The target is NinB protein: MSKKEKPNIVVRKTPRGLQPVSGFDAEMLLAAPIGTEFNLVSLTRRSRPQLRTYWKALNEVVKATGKWPTSEKLHDALKRACGYVEIRYNLDGSSYIATDSISFEAMNHEEFCTYMDQAMAKLAEAVGYDPLAFLEAA

The starting antibody Fv, with heavy (HC) and light (LC) chains each numbered sequentially: VH: QVQLVQSGAEVKKPGASVKVSCKASGYTITSFSTNWMRQAPGQGLEWMGWILKIFGKTKYADKFQGRVTFTLDTSISTAYMELSRLRSDDTAVYYCARRDKLKPYFRYWGQGTLVTVSS VL: DVVMTQSPLSLPVTLGQPASISCRSSQSLLAFNGSTNLHWYLQKPGQSPQLLIYKVSNRFSGVPDRFSGSGSGTDFTLKISRVEAEDVGVYYCMQVLASTSTFGQGTKLEIK

Predicted complex (target, then binder):
Amino acid sequence: MSKKEKPNIVVRKTPRGLQPVSGFDAEMLLAAPIGTEFNLVSLTRRSRPQLRTYWKALNEVVKATGKWPTSEKLHDALKRACGYVEIRYNLDGSSYIATDSISFEAMNHEEFCTYMDQAMAKLAEAVGYDPLAFLEAA
Amino acid sequence: QVQLVQSGAEVKKPGASVKVSCKASGYTITSFSTNWMRQAPGQGLEWMGWILKIFGKTKYADKFQGRVTFTLDTSISTAYMELSRLRSDDTAVYYCARRDKLKPYFRYWGQGTLVTVSS
Amino acid sequence: DVVMTQSPLSLPVTLGQPASISCRSSQSLLAFNGSTNLHWYLQKPGQSPQLLIYKVSNRFSGVPDRFSGSGSGTDFTLKISRVEAEDVGVYYCMQVLASTSTFGQGTKLEIK
Repeated sequence: MSKKEKPNIVVRKTPRGLQPVSGFDAEMLLAAPIGTEFNLVSLTRRSRPQLRTYWKALNEVVKATGKWPTSEKLHDALKRACGYVEIRYNLDGSSYIATDSISFEAMNHEEFCTYMDQAMAKLAEAVGYDPLAFLEAA
Repeated sequence: QVQLVQSGAEVKKPGASVKVSCKASGYTITSFSTNWMRQAPGQGLEWMGWILKIFGKTKYADKFQGRVTFTLDTSISTAYMELSRLRSDDTAVYYCARRDKLKPYFRYWGQGTLVTVSS
Repeated sequence: DVVMTQSPLSLPVTLGQPASISCRSSQSLLAFNGSTNLHWYLQKPGQSPQLLIYKVSNRFSGVPDRFSGSGSGTDFTLKISRVEAEDVGVYYCMQVLASTSTFGQGTKLEIK
């Protein structure tokens, strides 16, 4: 699995041990099978705020509408709708579409903003409101 | 506070067009869809569609496709609904509405605009 | 397209008595997260619709506790435990699936 598709799972060292920093991080840990091992890396670089905002928007849409089982399923649908896919081949020569090879953390700022604009427009059409409306004061 | 104020009543003849305005205050009109509903006399509410300007998207209910147009003038925070080729059964009170920030229900409603179509 | 069917369409009630309004959808409104976007509005005479109940059973701010909603899947009910004069009007259920919305036909509540 490409570690670039989603933000890293972020934990914070606390007196009670390592704790997820957000509800998103907690959900990702709970989804992992019992016995899963992780590499722990000290966070010394700025997080990508736009990527966190993107996932927050997806989570809010899934919570409000329930039209996709998870934000991960919605993310996959958005990548397909925006054409962020890869063609792969089976041993028999037939082909299929994959979305799991795209590294969003490796994208430069312009590349990610291009994707995010397209994705938010597609999502807005599908749900009938601006998925980023949670950022508005009103 | 969020408020939606609509234009006044209109009387039209069959075959004409009508354009109802909905002025929004207390929020950024481009960031929320403006939904339109109507209610014929003695009848229930009917959803007509929405406009979401920030992404240039519109959705029209199938019944109104081809006869209704939603537009928005962002400089005066006003949404418009235009219905063409009017018939007597288009007589109704027309409402604009905005959804809740977080939940998909209509929290804020305009006061309604009566459009009467008579020969 | 989702069709929302209310019954009864006319509901005369004696003051102080309970009232019950049924709403049925042509398909399940159960979302993947277990929630249901089924909402109830009241339109009092001469007024715009106002929200009463959201997501089946949650009373909107300022709505008296004599109003309650229940149901799941395709069948939903709004109950008024004790009808008061101010409850007169037309009640609508509404569903939201994705980018579209559908209202029931409305139930006119009257004091007899």

All structures and outcomes here are computed rather than measured, so real binding may differ.

A first look at HC Phe55Tyr, in CDR-H2: it seems to help predicted binding greatly. The starting design has no reliable placement on NinB. With tyrosine, the ring rests against target helix residues Met120, Ala121 and Ala124, and it also contacts and hydrogen-bonds to target Asp130. The only addition is a hydroxyl, so that bond plausibly anchors the ring. This design becomes the parent.

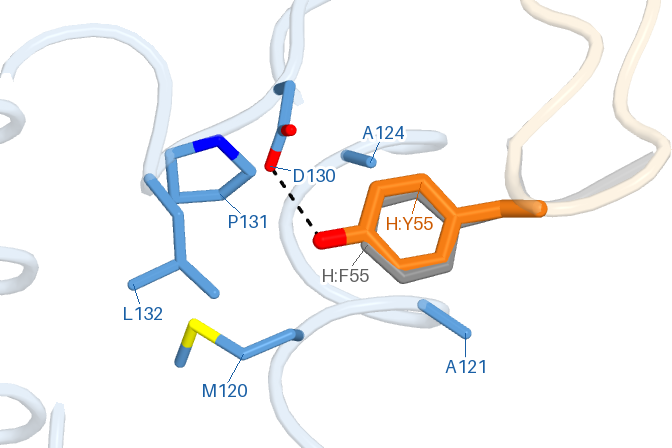
HC Phe55Tyr, with the old side chain gray, the new one orange, and target residues including Met120, Ala121, Ala124 and Asp130 blue. Only one of the repeated predictions is pictured each time, with dashes for its possible hydrogen bonds; the discussion ignores those that don't recur across predictions.

If the parent takes LC Ala98Leu, in CDR-L3, it is expected to bind about as strongly. Alanine grazes target Ala126 and Val127, whereas leucine reaches target Lys67 and Trp68. However, LC Asn33 and Asn37 lose hydrogen bonds to the target backbone at Val62 and Thr65, which may cancel the gain. The parent stays.

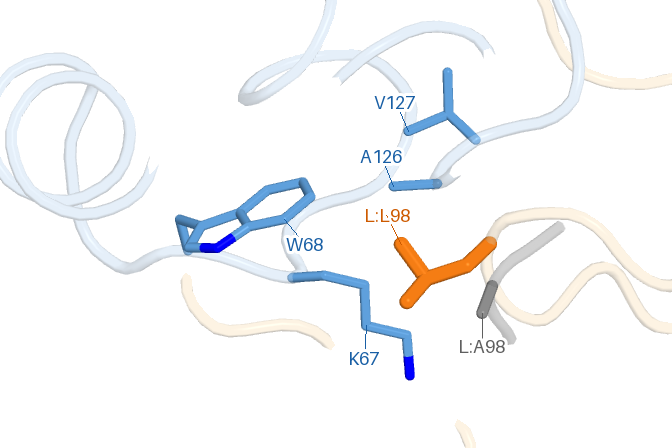
LC Ala98Leu with target Lys67, Trp68, Ala126 and Val127.

HC Lys57Thr, in CDR-H2: predicted binding is down against the parent. Lysine forms a salt bridge with Glu125 on a target helix, while the short, neutral threonine makes no lasting contact. Losing the charge pair probably explains the drop, although LC Lys55 also loses a backbone bond to target Lys63. Lysine stays.

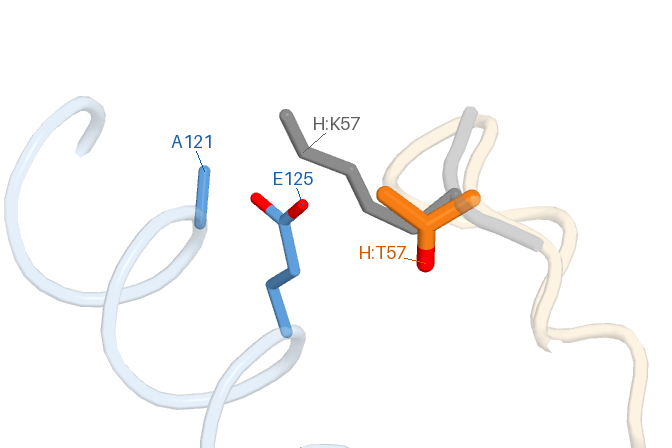
HC Lys57Thr with target Ala121 and Glu125.

A quick look at HC Trp50Leu, in CDR-H2: it seems to hurt predicted binding badly. Tryptophan lies against target Glu125 and Gly128, and with leucine the complex has no dependable arrangement. Glycine leaves its backbone exposed, and a broad, flat ring probably covers that surface better than a small branched chain. Tryptophan is kept.

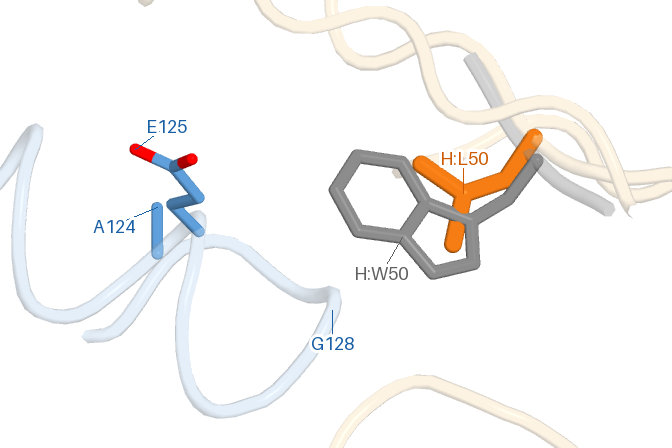
HC Trp50Leu with target Ala124, Glu125 and Gly128.

If the parent takes LC Asn33Ile, in CDR-L1, it is predicted to bind less strongly. Asparagine hydrogen-bonds to the backbone of target Val62 and Lys63, near a helix end. Isoleucine touches Val62, but its side chain cannot form such bonds, and new packing by HC Leu52 and Pro104 apparently fails to compensate. The change is dropped.

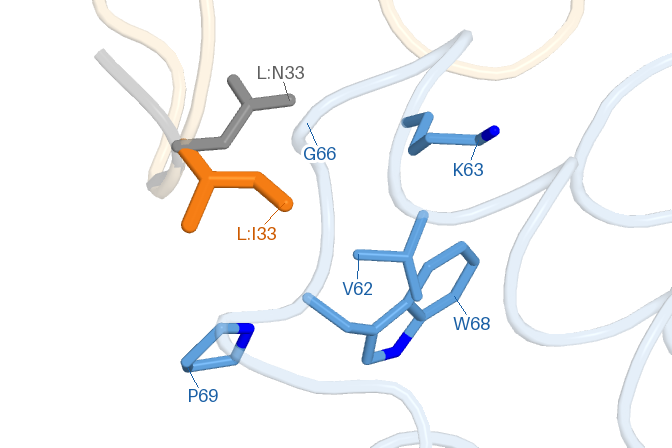
LC Asn33Ile with target Val62, Lys63, Gly66, Trp68 and Pro69.

HC Arg98Trp in CDR-H3 together with LC Asn33Ser: modelled binding is far below the parent's. The arginine hydrogen-bonds to the target backbone at Ala138, as the asparagine does at Val62 and Lys63. With both replaced, the Fv cannot be placed with confidence. Losing these bonds may be the cause, but we cannot divide the blame, and neither change is kept.

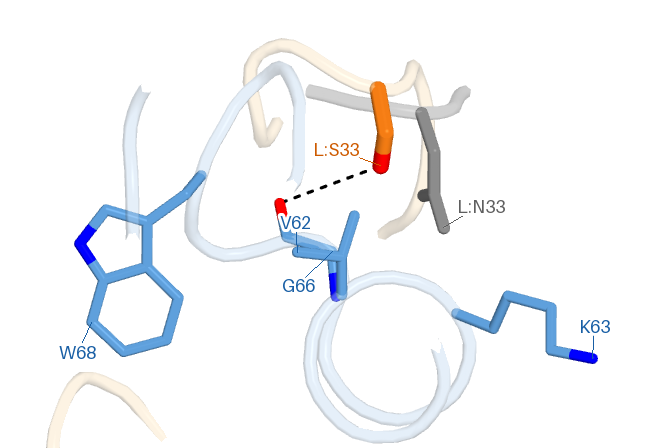
LC Asn33Ser with target Val62, Lys63, Gly66 and Trp68.

A brief check of HC Ser31Gln, in CDR-H1: it seems to hurt predicted binding. Both residues sit against target Glu136, so the extra length finds no new partner. HC Tyr55 and LC Phe32 gain some packing, but HC Arg98 loses its backbone bond to target Ala138, which may matter more. Serine stays.

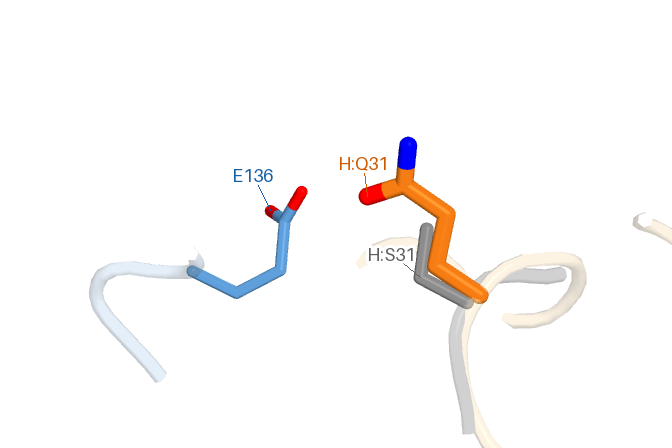
HC Ser31Gln with target Glu136.

If the parent takes HC Trp50His, it is expected to bind far less strongly. Tryptophan's contact with target Glu125 and Gly128 gives way to an uncertain placement of the whole Fv. Histidine is aromatic but smaller and more polar. Taken with leucine, this suggests that the site needs the full indole surface, and the parent keeps it.

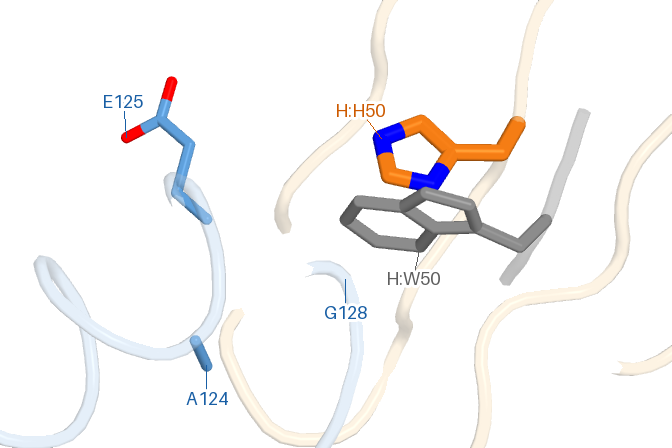
HC Trp50His with target Ala124, Glu125 and Gly128.

HC Ile54Lys, in CDR-H2: predicted binding is up against the parent. Isoleucine only brushes target Asp130, whereas lysine lies against it and forms a salt bridge, the likely source of the gain. Elsewhere, HC Ser31 gains a hydrogen bond to target Glu136 and LC Phe32 meets target Gly66, while LC Asn37 and Lys55 lose backbone bonds to target Thr65 and Lys63. This design, with HC Lys54 and Tyr55, becomes the parent.

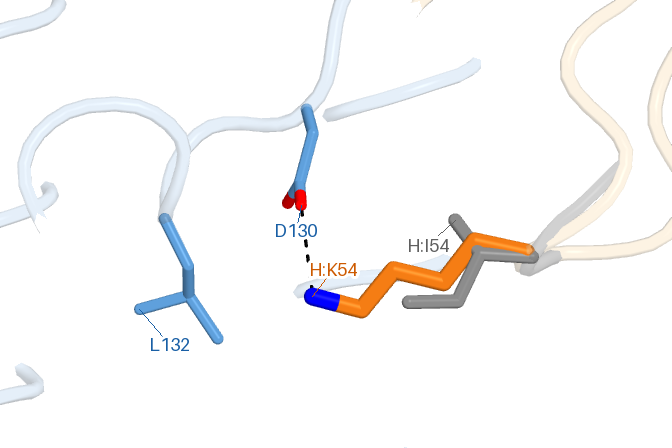
HC Ile54Lys with target Asp130 and Leu132.

A quick look at HC Tyr55His with LC Ser99Trp, in CDR-L3: the pair seems to hurt predicted binding severely. In the parent, the tyrosine bonds to target Asp130, and the serine sits against target Val127 with a backbone-to-backbone bond to target Ala126. The new design has no trustworthy placement. Histidine may be too short or tryptophan too bulky, but the effects cannot be separated. Both are dropped.

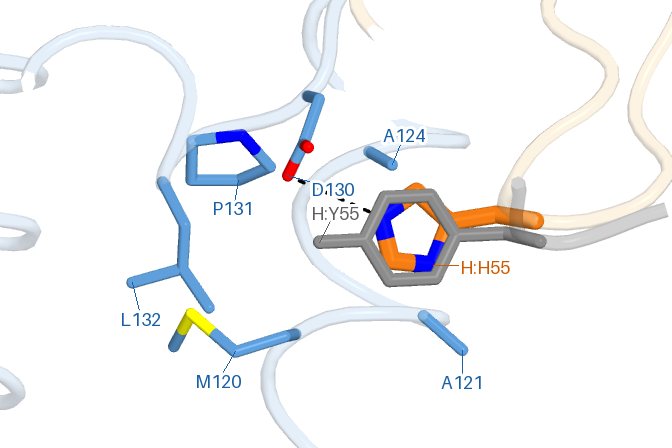
HC Tyr55His with target Met120, Ala121, Ala124, Asp130 and Pro131.

If the parent takes HC Tyr55Met, it is predicted to bind much less strongly. Methionine still touches target Met120, Ala121, Ala124 and Asp130, but loses the Pro131 contact and the hydrogen bond to Asp130. A new bond from HC Arg99 to the target backbone at Val127 does not rescue it. As with phenylalanine, a nonpolar side chain appears insufficient here, and tyrosine stays.

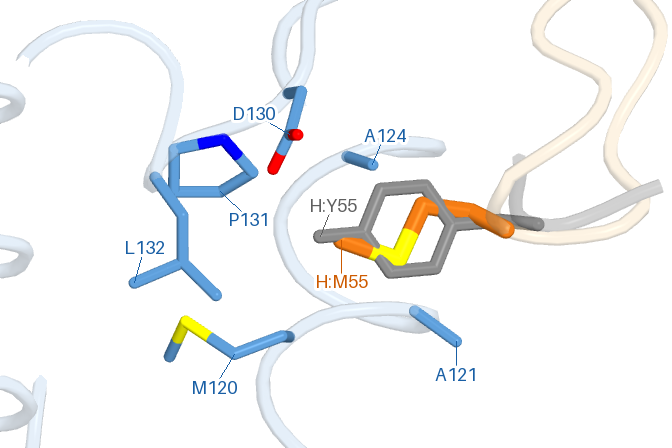
HC Tyr55Met with target Met120, Ala121, Ala124, Asp130 and Pro131.

HC Leu102Ser, in CDR-H3: computed binding is about level with the parent's. Leucine rests on target Phe134, while serine only skims target Ala64. Giving up this hydrophobic contact seems to cost little, a reminder that a visible contact need not be an important one. The parent is unchanged.

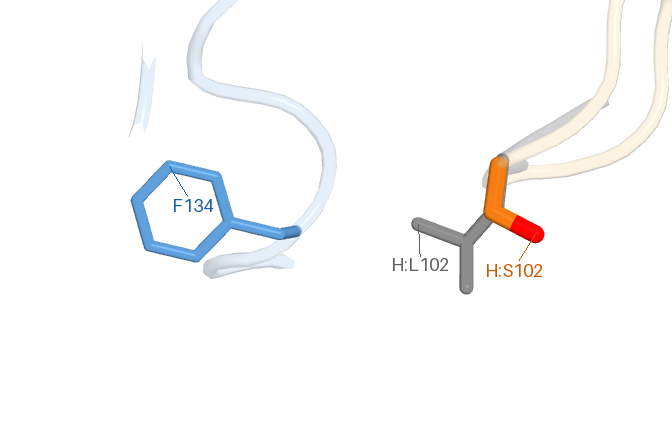
HC Leu102Ser with target Phe134.

A brief check of HC Arg99Tyr, in CDR-H3: it seems neutral for predicted binding. Either side chain lies against target Tyr129, so the positive charge appears dispensable. HC Leu102 adds contacts with target Glu60, Tyr129 and Ala133, without evident benefit. The parent keeps arginine.

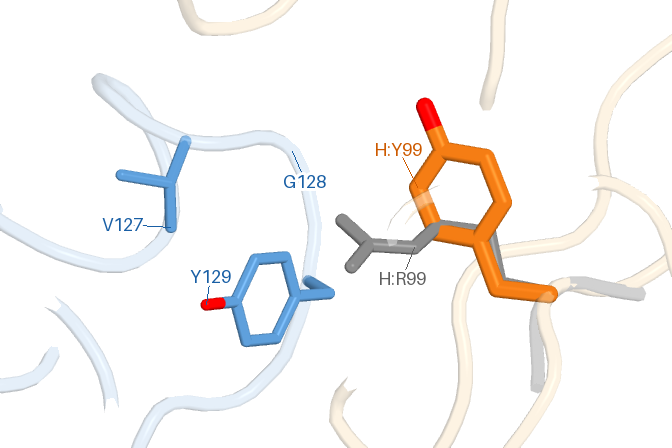
HC Arg99Tyr with target Val127, Gly128 and Tyr129.

If the parent takes HC Tyr27Glu, in CDR-H1, it is expected to bind far less strongly. Tyrosine hardly reaches target Ala138 and glutamate holds no stable contact, so direct contacts explain little. However, HC Lys101 loses its packing against target Ala133, Phe134 and Glu136. Perhaps the ring supports the neighbouring CDR-H3, or the new charge disturbs it. Tyrosine stays.

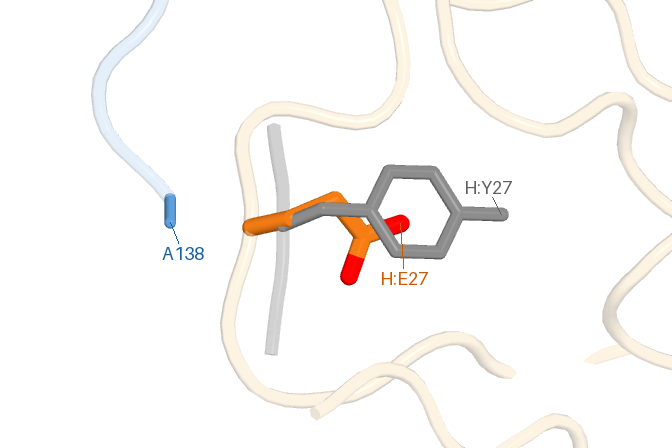
HC Tyr27Glu with target Ala138.

HC Arg99Tyr together with LC Ala98Leu: predicted binding is up against the parent. HC Tyr99 keeps the contact with target Tyr129. Where alanine made only glancing contacts, LC Leu98 settles against target Thr65, Lys67, Trp68 and Val127, and LC Lys55 regains its backbone bond to target Lys63. The leucine may help by filling space between two target segments. Each change alone is about neutral, but the leucine's solo test uses an earlier parent, so we cannot tell whether it needs the tyrosine. Both are kept.

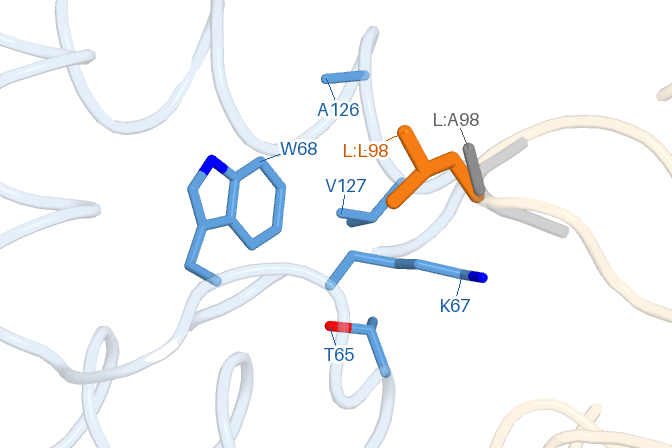
LC Ala98Leu with target Thr65, Lys67, Trp68, Ala126 and Val127.

This last design ranks best overall, with predicted binding far above the start. It carries HC Ile54Lys, Phe55Tyr and Arg99Tyr, and LC Ala98Leu.

Its sequence is: VH: QVQLVQSGAEVKKPGASVKVSCKASGYTITSFSTNWMRQAPGQGLEWMGWILKKYGKTKYADKFQGRVTFTLDTSISTAYMELSRLRSDDTAVYYCARYDKLKPYFRYWGQGTLVTVSS VL: DVVMTQSPLSLPVTLGQPASISCRSSQSLLAFNGSTNLHWYLQKPGQSPQLLIYKVSNRFSGVPDRFSGSGSGTDFTLKISRVEAEDVGVYYCMQVLLSTSTFGQGTKLEIK

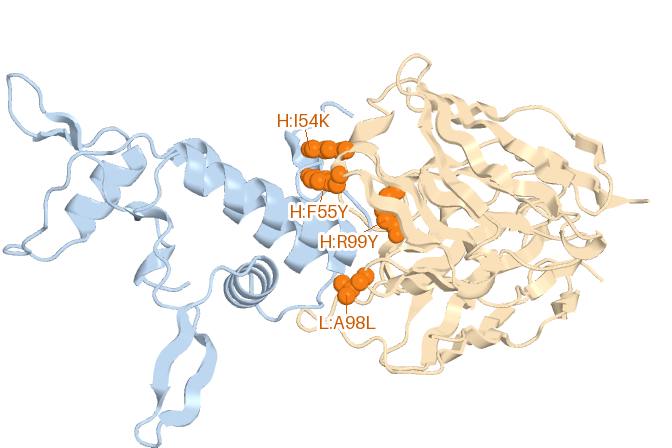
The final complex, with NinB pale blue, the Fv pale orange, and side chains that differ from the start as orange spheres.

What does NinB want from a binder? The predictions favor a CDR-H2 matched to the target helix and loop from Met120 to Asp130. That means tryptophan at HC 50 to cover target Glu125 and Gly128, tyrosine at HC 55 to combine helix packing with a hydrogen bond to target Asp130, and lysines at HC 54 and 57 to pair with target Asp130 and Glu125.

Around this core, they favor asparagine at LC 33 for bonding to the target backbone, and leucine at LC 98 when accompanied by HC Lys54 and Tyr99. Near target Glu136 and Ala138, they favor keeping HC Tyr27 and the small HC Ser31, and possibly HC Arg98, which is never changed alone. HC 99 and 102 tolerate the replacements tried.

The predictions argue against shrinking HC Trp50, giving up the hydroxyl of HC Tyr55, losing a salt bridge, trading bonds to the target backbone for nonpolar contact, or placing an acid at HC 27, even though that position scarcely meets the target.